Side-chain edits in a minibinder directed at a bacterial response regulator domain

A helical methionine lies at the heart of the binding site on the target, a bacterial response regulatory domain-containing protein. Around it are other nonpolar side chains, including two prolines, and a rim of polar and charged residues.

Target sequence: MRVLIVEDSDSIVRMIQALMSARGFEVRSAPSGARGLEEAFAWKPHVILLDINLPGSYDGIQVCEKIRADKDIKDTPVIIISAMNDDEVKRRAHEAGATAYYEKPFSPLALLKEIESLQRRSGQW

Starting minibinder, 81 residues: SEARRFAREIARYLAASLGDLDRAEGREIYRRLARLDPENRAEYLRRARALEDPDRPPTEDSALLARVFLKVIEDDYVRFN

In silico complex, binder last:
Amino acid sequence: MRVLIVEDSDSIVRMIQALMSARGFEVRSAPSGARGLEEAFAWKPHVILLDINLPGSYDGIQVCEKIRADKDIKDTPVIIISAMNDDEVKRRAHEAGATAYYEKPFSPLALLKEIESLQRRSGQW
Amino acid sequence: SEARRFAREIARYLAASLGDLDRAEGREIYRRLARLDPENRAEYLRRARALEDPDRPPTEDSALLARVFLKVIEDDYVRFN
């Protein structure tokens, strides 16, 4: 079970990586939208955790839109994480095709349980 | 500084996780944050003291989450010291 984290915060990435790896997930991270898209296309993760605030050319909503436009990975669950608790941002994330939306700071255990639930629904272990 | 920014981020996630941890686990993590970020030591120790409860046994999930917090804090303590 492959998890991609697209997030530039080292503390968040390390925390999620430690938690998911302890539960048997393969985890990779990308510090920008462009690197996240590269990894998503090449590695084909089973779930993508995606921060909205990313350095470089693409923010997380744009990354989500590009994932949904790709014929190979368009159905990959995308969980958006955001420091912005703004109804407009939530609406844009939903319209971009996000599977779920978590406000920072989120419960890391709640996020782990969400990913495990997605795994069970897909029939993968 | 970088260490202070990191410690503040971890403290935000700890606060969001207090419902997932027993009080002794939460207290220990706050004590470790006080070592990582001594500028805010008094506040972390006040938060640790404010976690009053009878101890309940850790669950498998709470123990995992506590180990993750402690590992991340320790890795950064070594990095900055």

The binder met this site with helices 1 and 4. Each mutant was compared with the parent sequence, meaning the best design up to that point, and every edit was made in the binder. All structures and binding effects were computed estimates that would need testing by experiment.

(1) The edit F6→L replaced a helix 1 ring that rested against target S11. After it, the binder was predicted to hold the target more tightly than the parent sequence did, and the edit was carried forward. The leucine only grazed S11, but binder E9 gained contact with that serine and a hydrogen bond to target S9, while binder V72 gained a backbone hydrogen bond to target R14. The smaller residue may have let these neighbours settle closer.

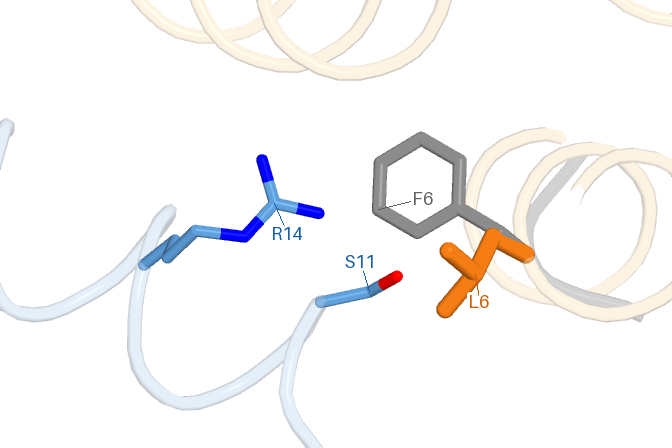
F6→L beside target S11 and R14, with the old side chain in gray, the new one in orange and target residues in blue. Here and below, any dashes link polar atoms that lie close in one sampled model; the text follows the consensus of the predictions, so the two can differ.

(2) This mutant paired R12→M in helix 1 with L65→Y in helix 4, where the old residues touched target P105 and P108, respectively. It was expected to bind far less avidly than the parent sequence. No reliable bound structure emerged, so the loss could not be divided between the edits.

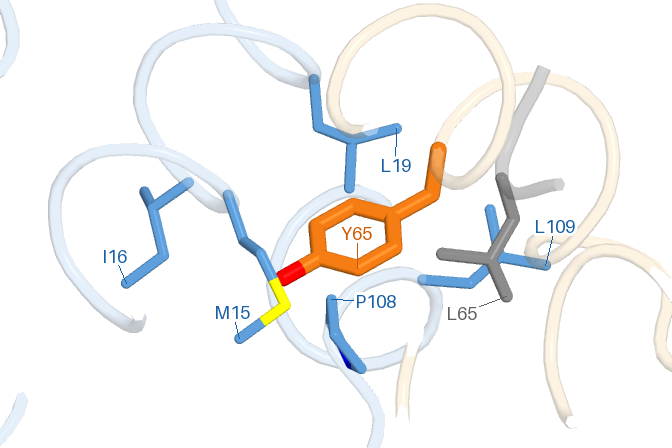
L65→Y, overlaid on the parent's pose, near target M15, L19, P108 and L109.

(3) E9→F and Y13→D both altered helix 1. The glutamate had hydrogen-bonded to target S9 and touched S11 and I12, while the tyrosine lay against target I12, M15, K104, P105 and F106. For this pair, the model expected binding to fall steeply. It could not place the binder with confidence, plausibly because a short carboxylate suited the tyrosine's largely nonpolar patch poorly, although the lost glutamate may also have mattered.

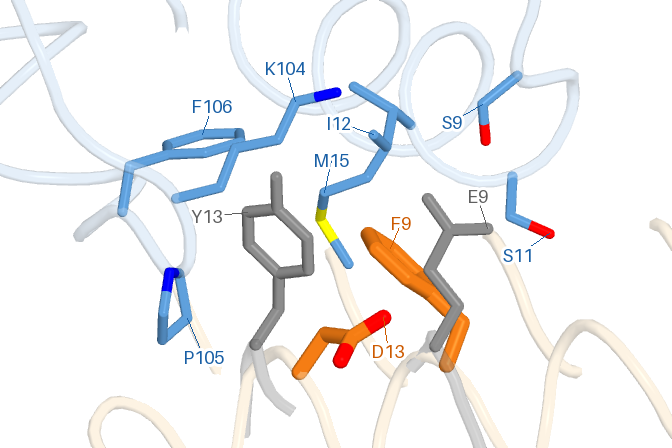
Y13→D and E9→F with target S9, S11, I12, M15, P105 and F106.

(4) R12→A, Y13→F, V72→A and D76→G came together. Binder R12 and Y13 had shared target P105; in helix 4, V72 touched target R14 and M15, and D76 formed a salt bridge with that arginine. The predicted hold was much looser than that of the parent sequence. The complex was poorly defined, and the simultaneous trimming of both helices may have removed too much support.

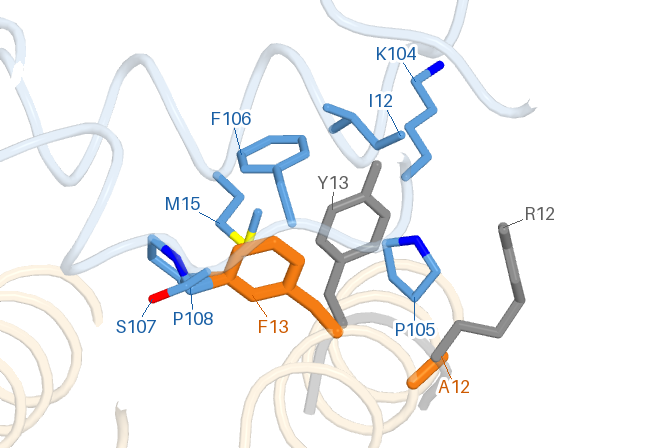
Y13→F and R12→A with target I12, M15 and K104 through P108.

(5) This mutant carried Y13→K, S17→Q, L64→R and V68→A. Besides the tyrosine's patch, it affected the slight contact of binder S17 with target S107 and P108, that of L64 with target L19, A22 and R23, and that of V68 with target M15, A18 and L19. It was predicted to bind much less avidly than the parent sequence. No dependable arrangement was found, perhaps because two new positive charges faced mostly nonpolar surface.

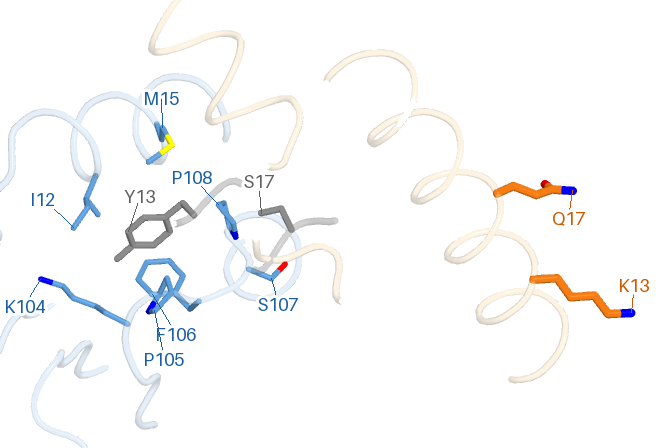
Y13→K and S17→Q, overlaid on the parent's pose, near target I12, M15, P105 and S107.

(6) Y13→E alone replaced the ring lying against target I12, M15 and K104 through F106. The model expected binding to drop sharply. The binder lost any well-defined position, a result attributable here to one edit. Glutamate probably could neither reproduce the ring's packing nor shed its water cheaply on this surface.

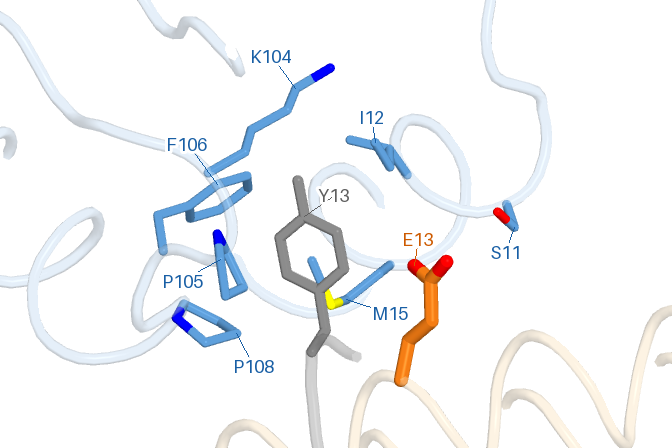
Y13→E with target I12, M15, K104, P105 and F106.

(7) R12→D, Y13→F, L21→M and L64→E were combined. Binder R12 and Y13 had met at target P105, L64 lay on target L19, A22 and R23, and the binder's loop residue L21 had no lasting contact. After these edits, the modelled grip was far looser than that of the parent sequence. New contacts could not be assigned, though placing acids at two packing positions may have been costly.

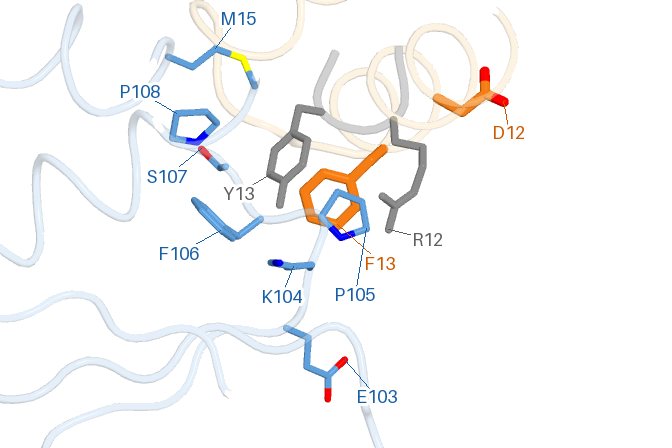
Y13→F and R12→D, overlaid on the parent's pose, near target M15 and E103 through P108.

(8) D61→E lengthened a helix 4 acid that formed salt bridges with target R23 and K113 and touched target L109. The mutant was expected to bind about as avidly as the parent sequence, which was retained. Glutamate kept the same partners, suggesting that the flexible basic side chains could accommodate either length.

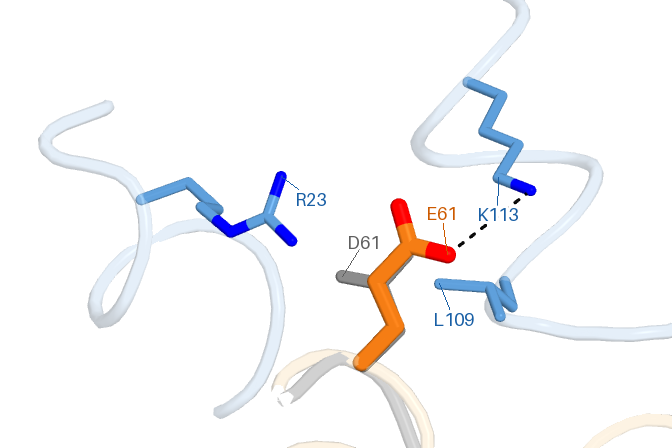
D61→E with target R23, L109 and K113.

(9) Y13→M was joined by D61→N, L65→F and R79→W. The old residues had supplied the ring on target I12 and M15, the salt bridges to target R23 and K113, the contact with target P108 and a salt bridge to target D10, respectively. The model expected a large fall in binding. It offered no trustworthy complex; lost charge pairs and reshaped packing could both have contributed.

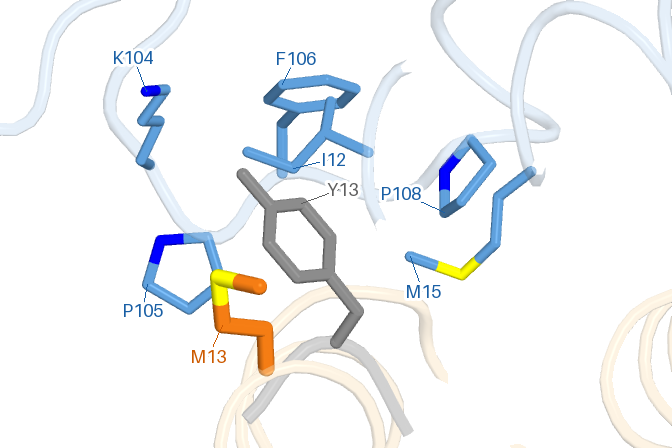
Y13→M, overlaid on the parent's pose, near target I12, M15, P105 and F106.

(10) L65→A shortened the helix 4 leucine that rested on target P108. The binder was then predicted to hold on far more loosely than the parent sequence. Alanine merely brushed target L109, and binder E9 lost its packing against target S11. Binder F69 picked up a contact with target P108, but apparently could not make up for the missing leucine.

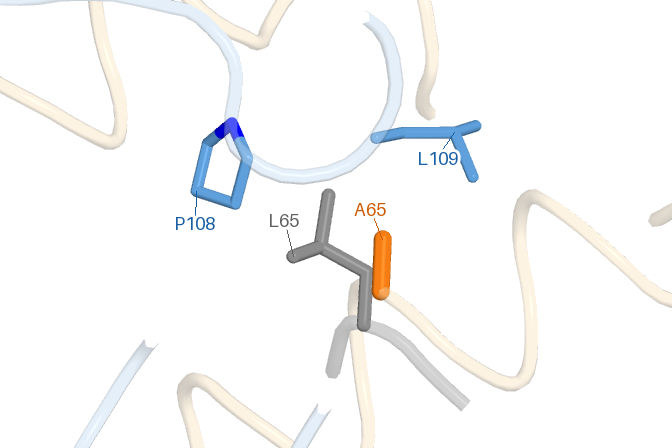
L65→A with target P108 and L109.

(11) D22→T changed a binder loop residue that had no persistent contact with the target. The mutant was expected to bind more avidly than the parent sequence and took its place. Threonine also stayed clear of the target, and binder V72 lost its backbone hydrogen bond to target R14, so the contacts did not explain the gain.

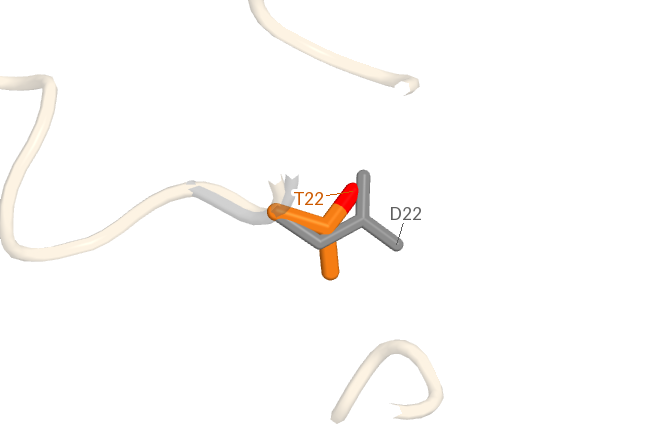
D22→T, with no target residue near enough to be drawn.

(12) This mutant combined E9→D, Y13→I, V68→I and D76→E. Binder E9 had hydrogen-bonded to target S9 and S11, Y13 occupied its usual patch, V68 touched target M15, A18 and L19, and D76 paired with target R14. The model expected binding to fall. Both helix 4 replacements kept their partners, but D9 retained only target S11, and I13 touched target I12 and P108 while giving up M15, P105 and F106. Reduced coverage by helix 1 was a likely cause, though no edit was isolated.

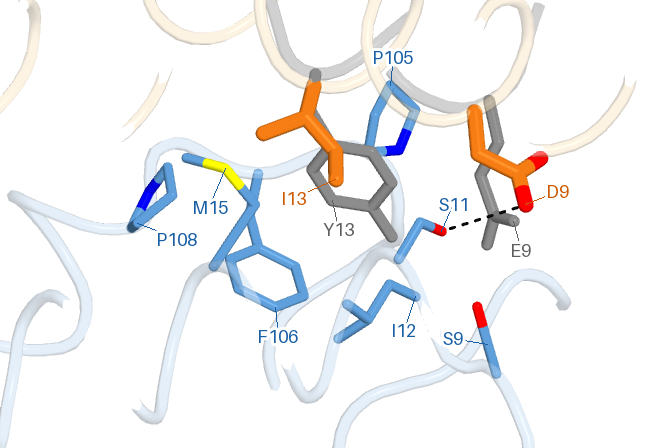
Y13→I and E9→D with target S9, S11, I12, M15, P105 and P108.

(13) R4→S, L6→F, L14→V and D53→G altered three helix 1 positions and a loop. Only L6 had reached the target, glancing off its S11. After these edits, the binder was predicted to hold on more tightly than the parent sequence, and all four were kept. The restored F6 lay against target S11 and R14, and binder I10 also reached that serine, while binder V68 and V72 lost target M15. A small shift in seating may have favored the ring here, in contrast to mutant 1, but its own contribution was not separated.

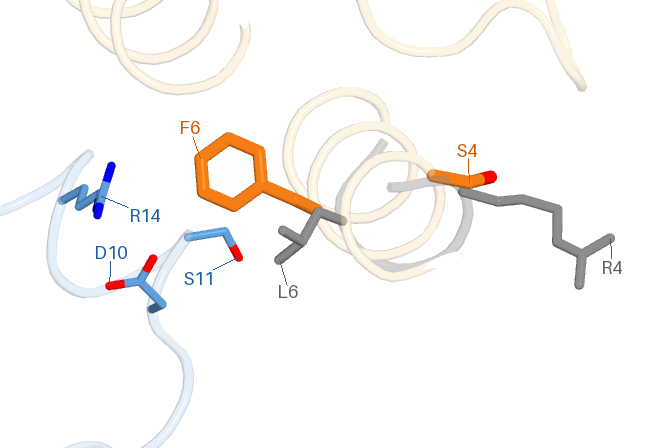
L6→F and R4→S with target D10, S11 and R14.

(14) V68→A and D76→A trimmed helix 4, where the valine touched target A18 and L19 and the aspartate, no longer paired with target R14, sat near the like charge of target D10. The mutant was expected to bind more avidly than the parent sequence, and both edits were adopted. A68 kept the valine's partners, A76 made no regular contact, and binder F6 gained target D10. Relief of charge repulsion was a plausible reason, although neither edit was tried alone.

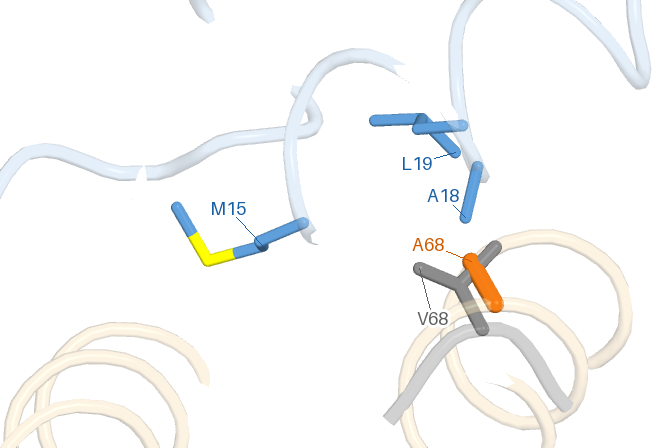
V68→A with target M15, A18 and L19.

(15) F6→L, E9→R, Y13→A and D20→F ran along helix 1. F6 had touched target D10, S11 and R14, E9 target S11 and I12, and Y13 its nonpolar patch; D20 hydrogen-bonded to target S107 and touched L109. The model expected binding to decline steeply. No credible placement remained, consistent with other losses of the tyrosine, though any of the edits could have contributed.

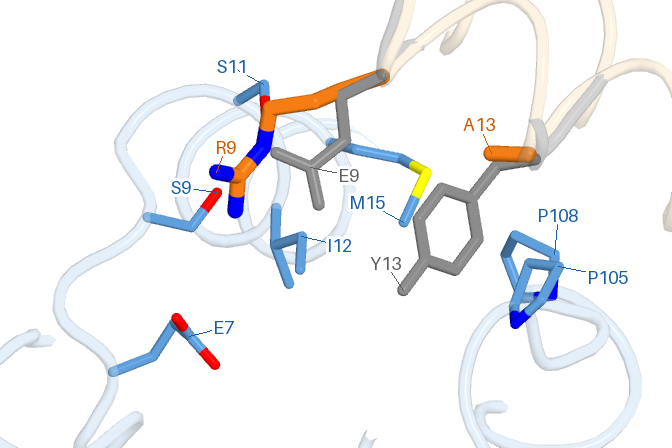
Y13→A and E9→R, overlaid on the parent's pose, near target S11, I12, M15 and P105.

(16) This mutant carried F6→Y, L64→F, L65→Y and R79→K. Binder F6 and R79 had both engaged target D10 and R14, L64 touched target L19 and R23, and L65 touched target L19 and P108. Its computed hold was much looser than that of the parent sequence. Y6 and K79 lost target R14, F64 added target A22, and Y65 exchanged target L19 for L109, hydrogen-bonding to its backbone. Binder V72 regained target M15, but E9 and I10 lost target S11, and A68 lost target A18. The larger rings may have levered the helices out of position.

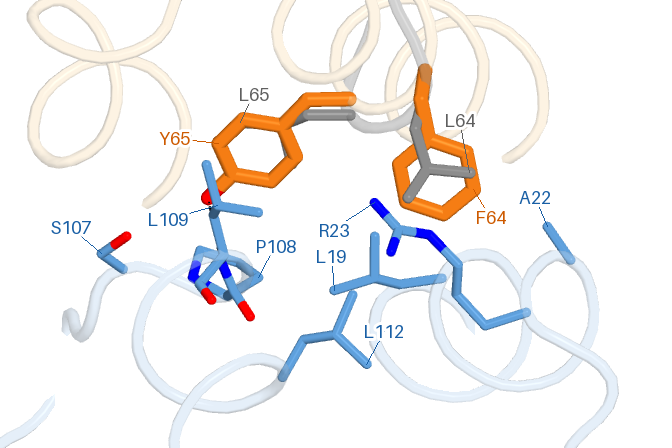
L64→F and L65→Y with target L19, A22, R23, P108 and L109.

(17) L65→Y alone replaced the leucine between target L19 and P108. The model expected binding to fall far below that of the parent sequence. Tyrosine touched target P108 and L109 but no longer L19. Together with L65→A, this suggested a space fitted to leucine, which alanine underfilled and a large, polar-tipped ring matched poorly.

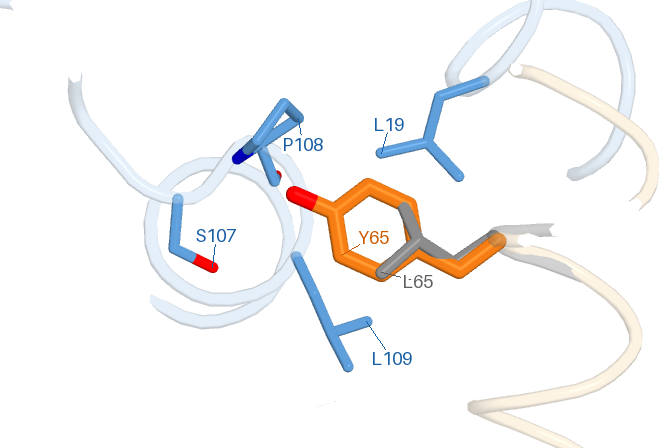
L65→Y with target L19, S107, P108 and L109.

The best design overall was mutant 14, predicted to bind far better than the start. It carried R4→S, L14→V, D22→T, D53→G, V68→A and D76→A, with position 6 returned to phenylalanine.

Final sequence: SEASRFAREIARYVAASLGDLTRAEGREIYRRLARLDPENRAEYLRRARALEGPDRPPTEDSALLARAFLKVIEDAYVRFN

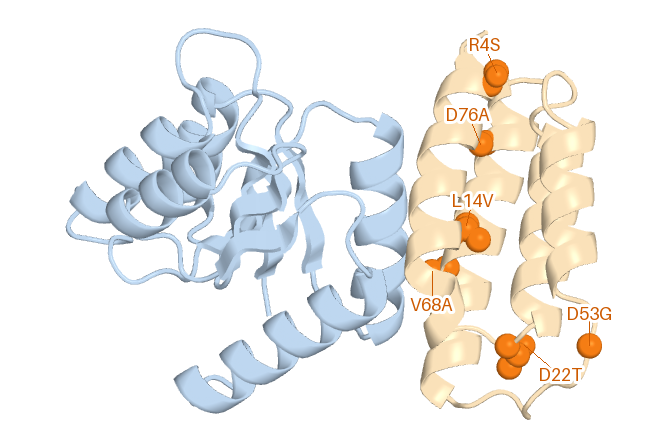
The final complex, with the target in pale blue, the binder in pale orange and side chains that differ from the start as orange spheres.

Against this target, the predictions favored a largely nonpolar core built on binder Y13, spanning target I12, M15, P105 and F106, and binder L65, between target L19 and P108. Every mutant that changed either fared worse, although only Y13→E, L65→A and L65→Y were examined singly. Nonpolar binder residues A16, L64, F69 and V72 surrounded this core, and alanine sufficed at position 68. At position 6, leucine and phenylalanine each appeared in an improved design.

At the rim, the favored binder kept an acid of either length at position 61 for target K113, D20 for target S107 and R79 for target D10, with a small neutral residue at position 76. The predictions argued most clearly against an acid at binder position 13 and against shrinking L65 or replacing it with tyrosine. More tentatively, since the evidence came from combined edits, they disfavored a charge at binder position 64 and an unpaired acid beside target D10.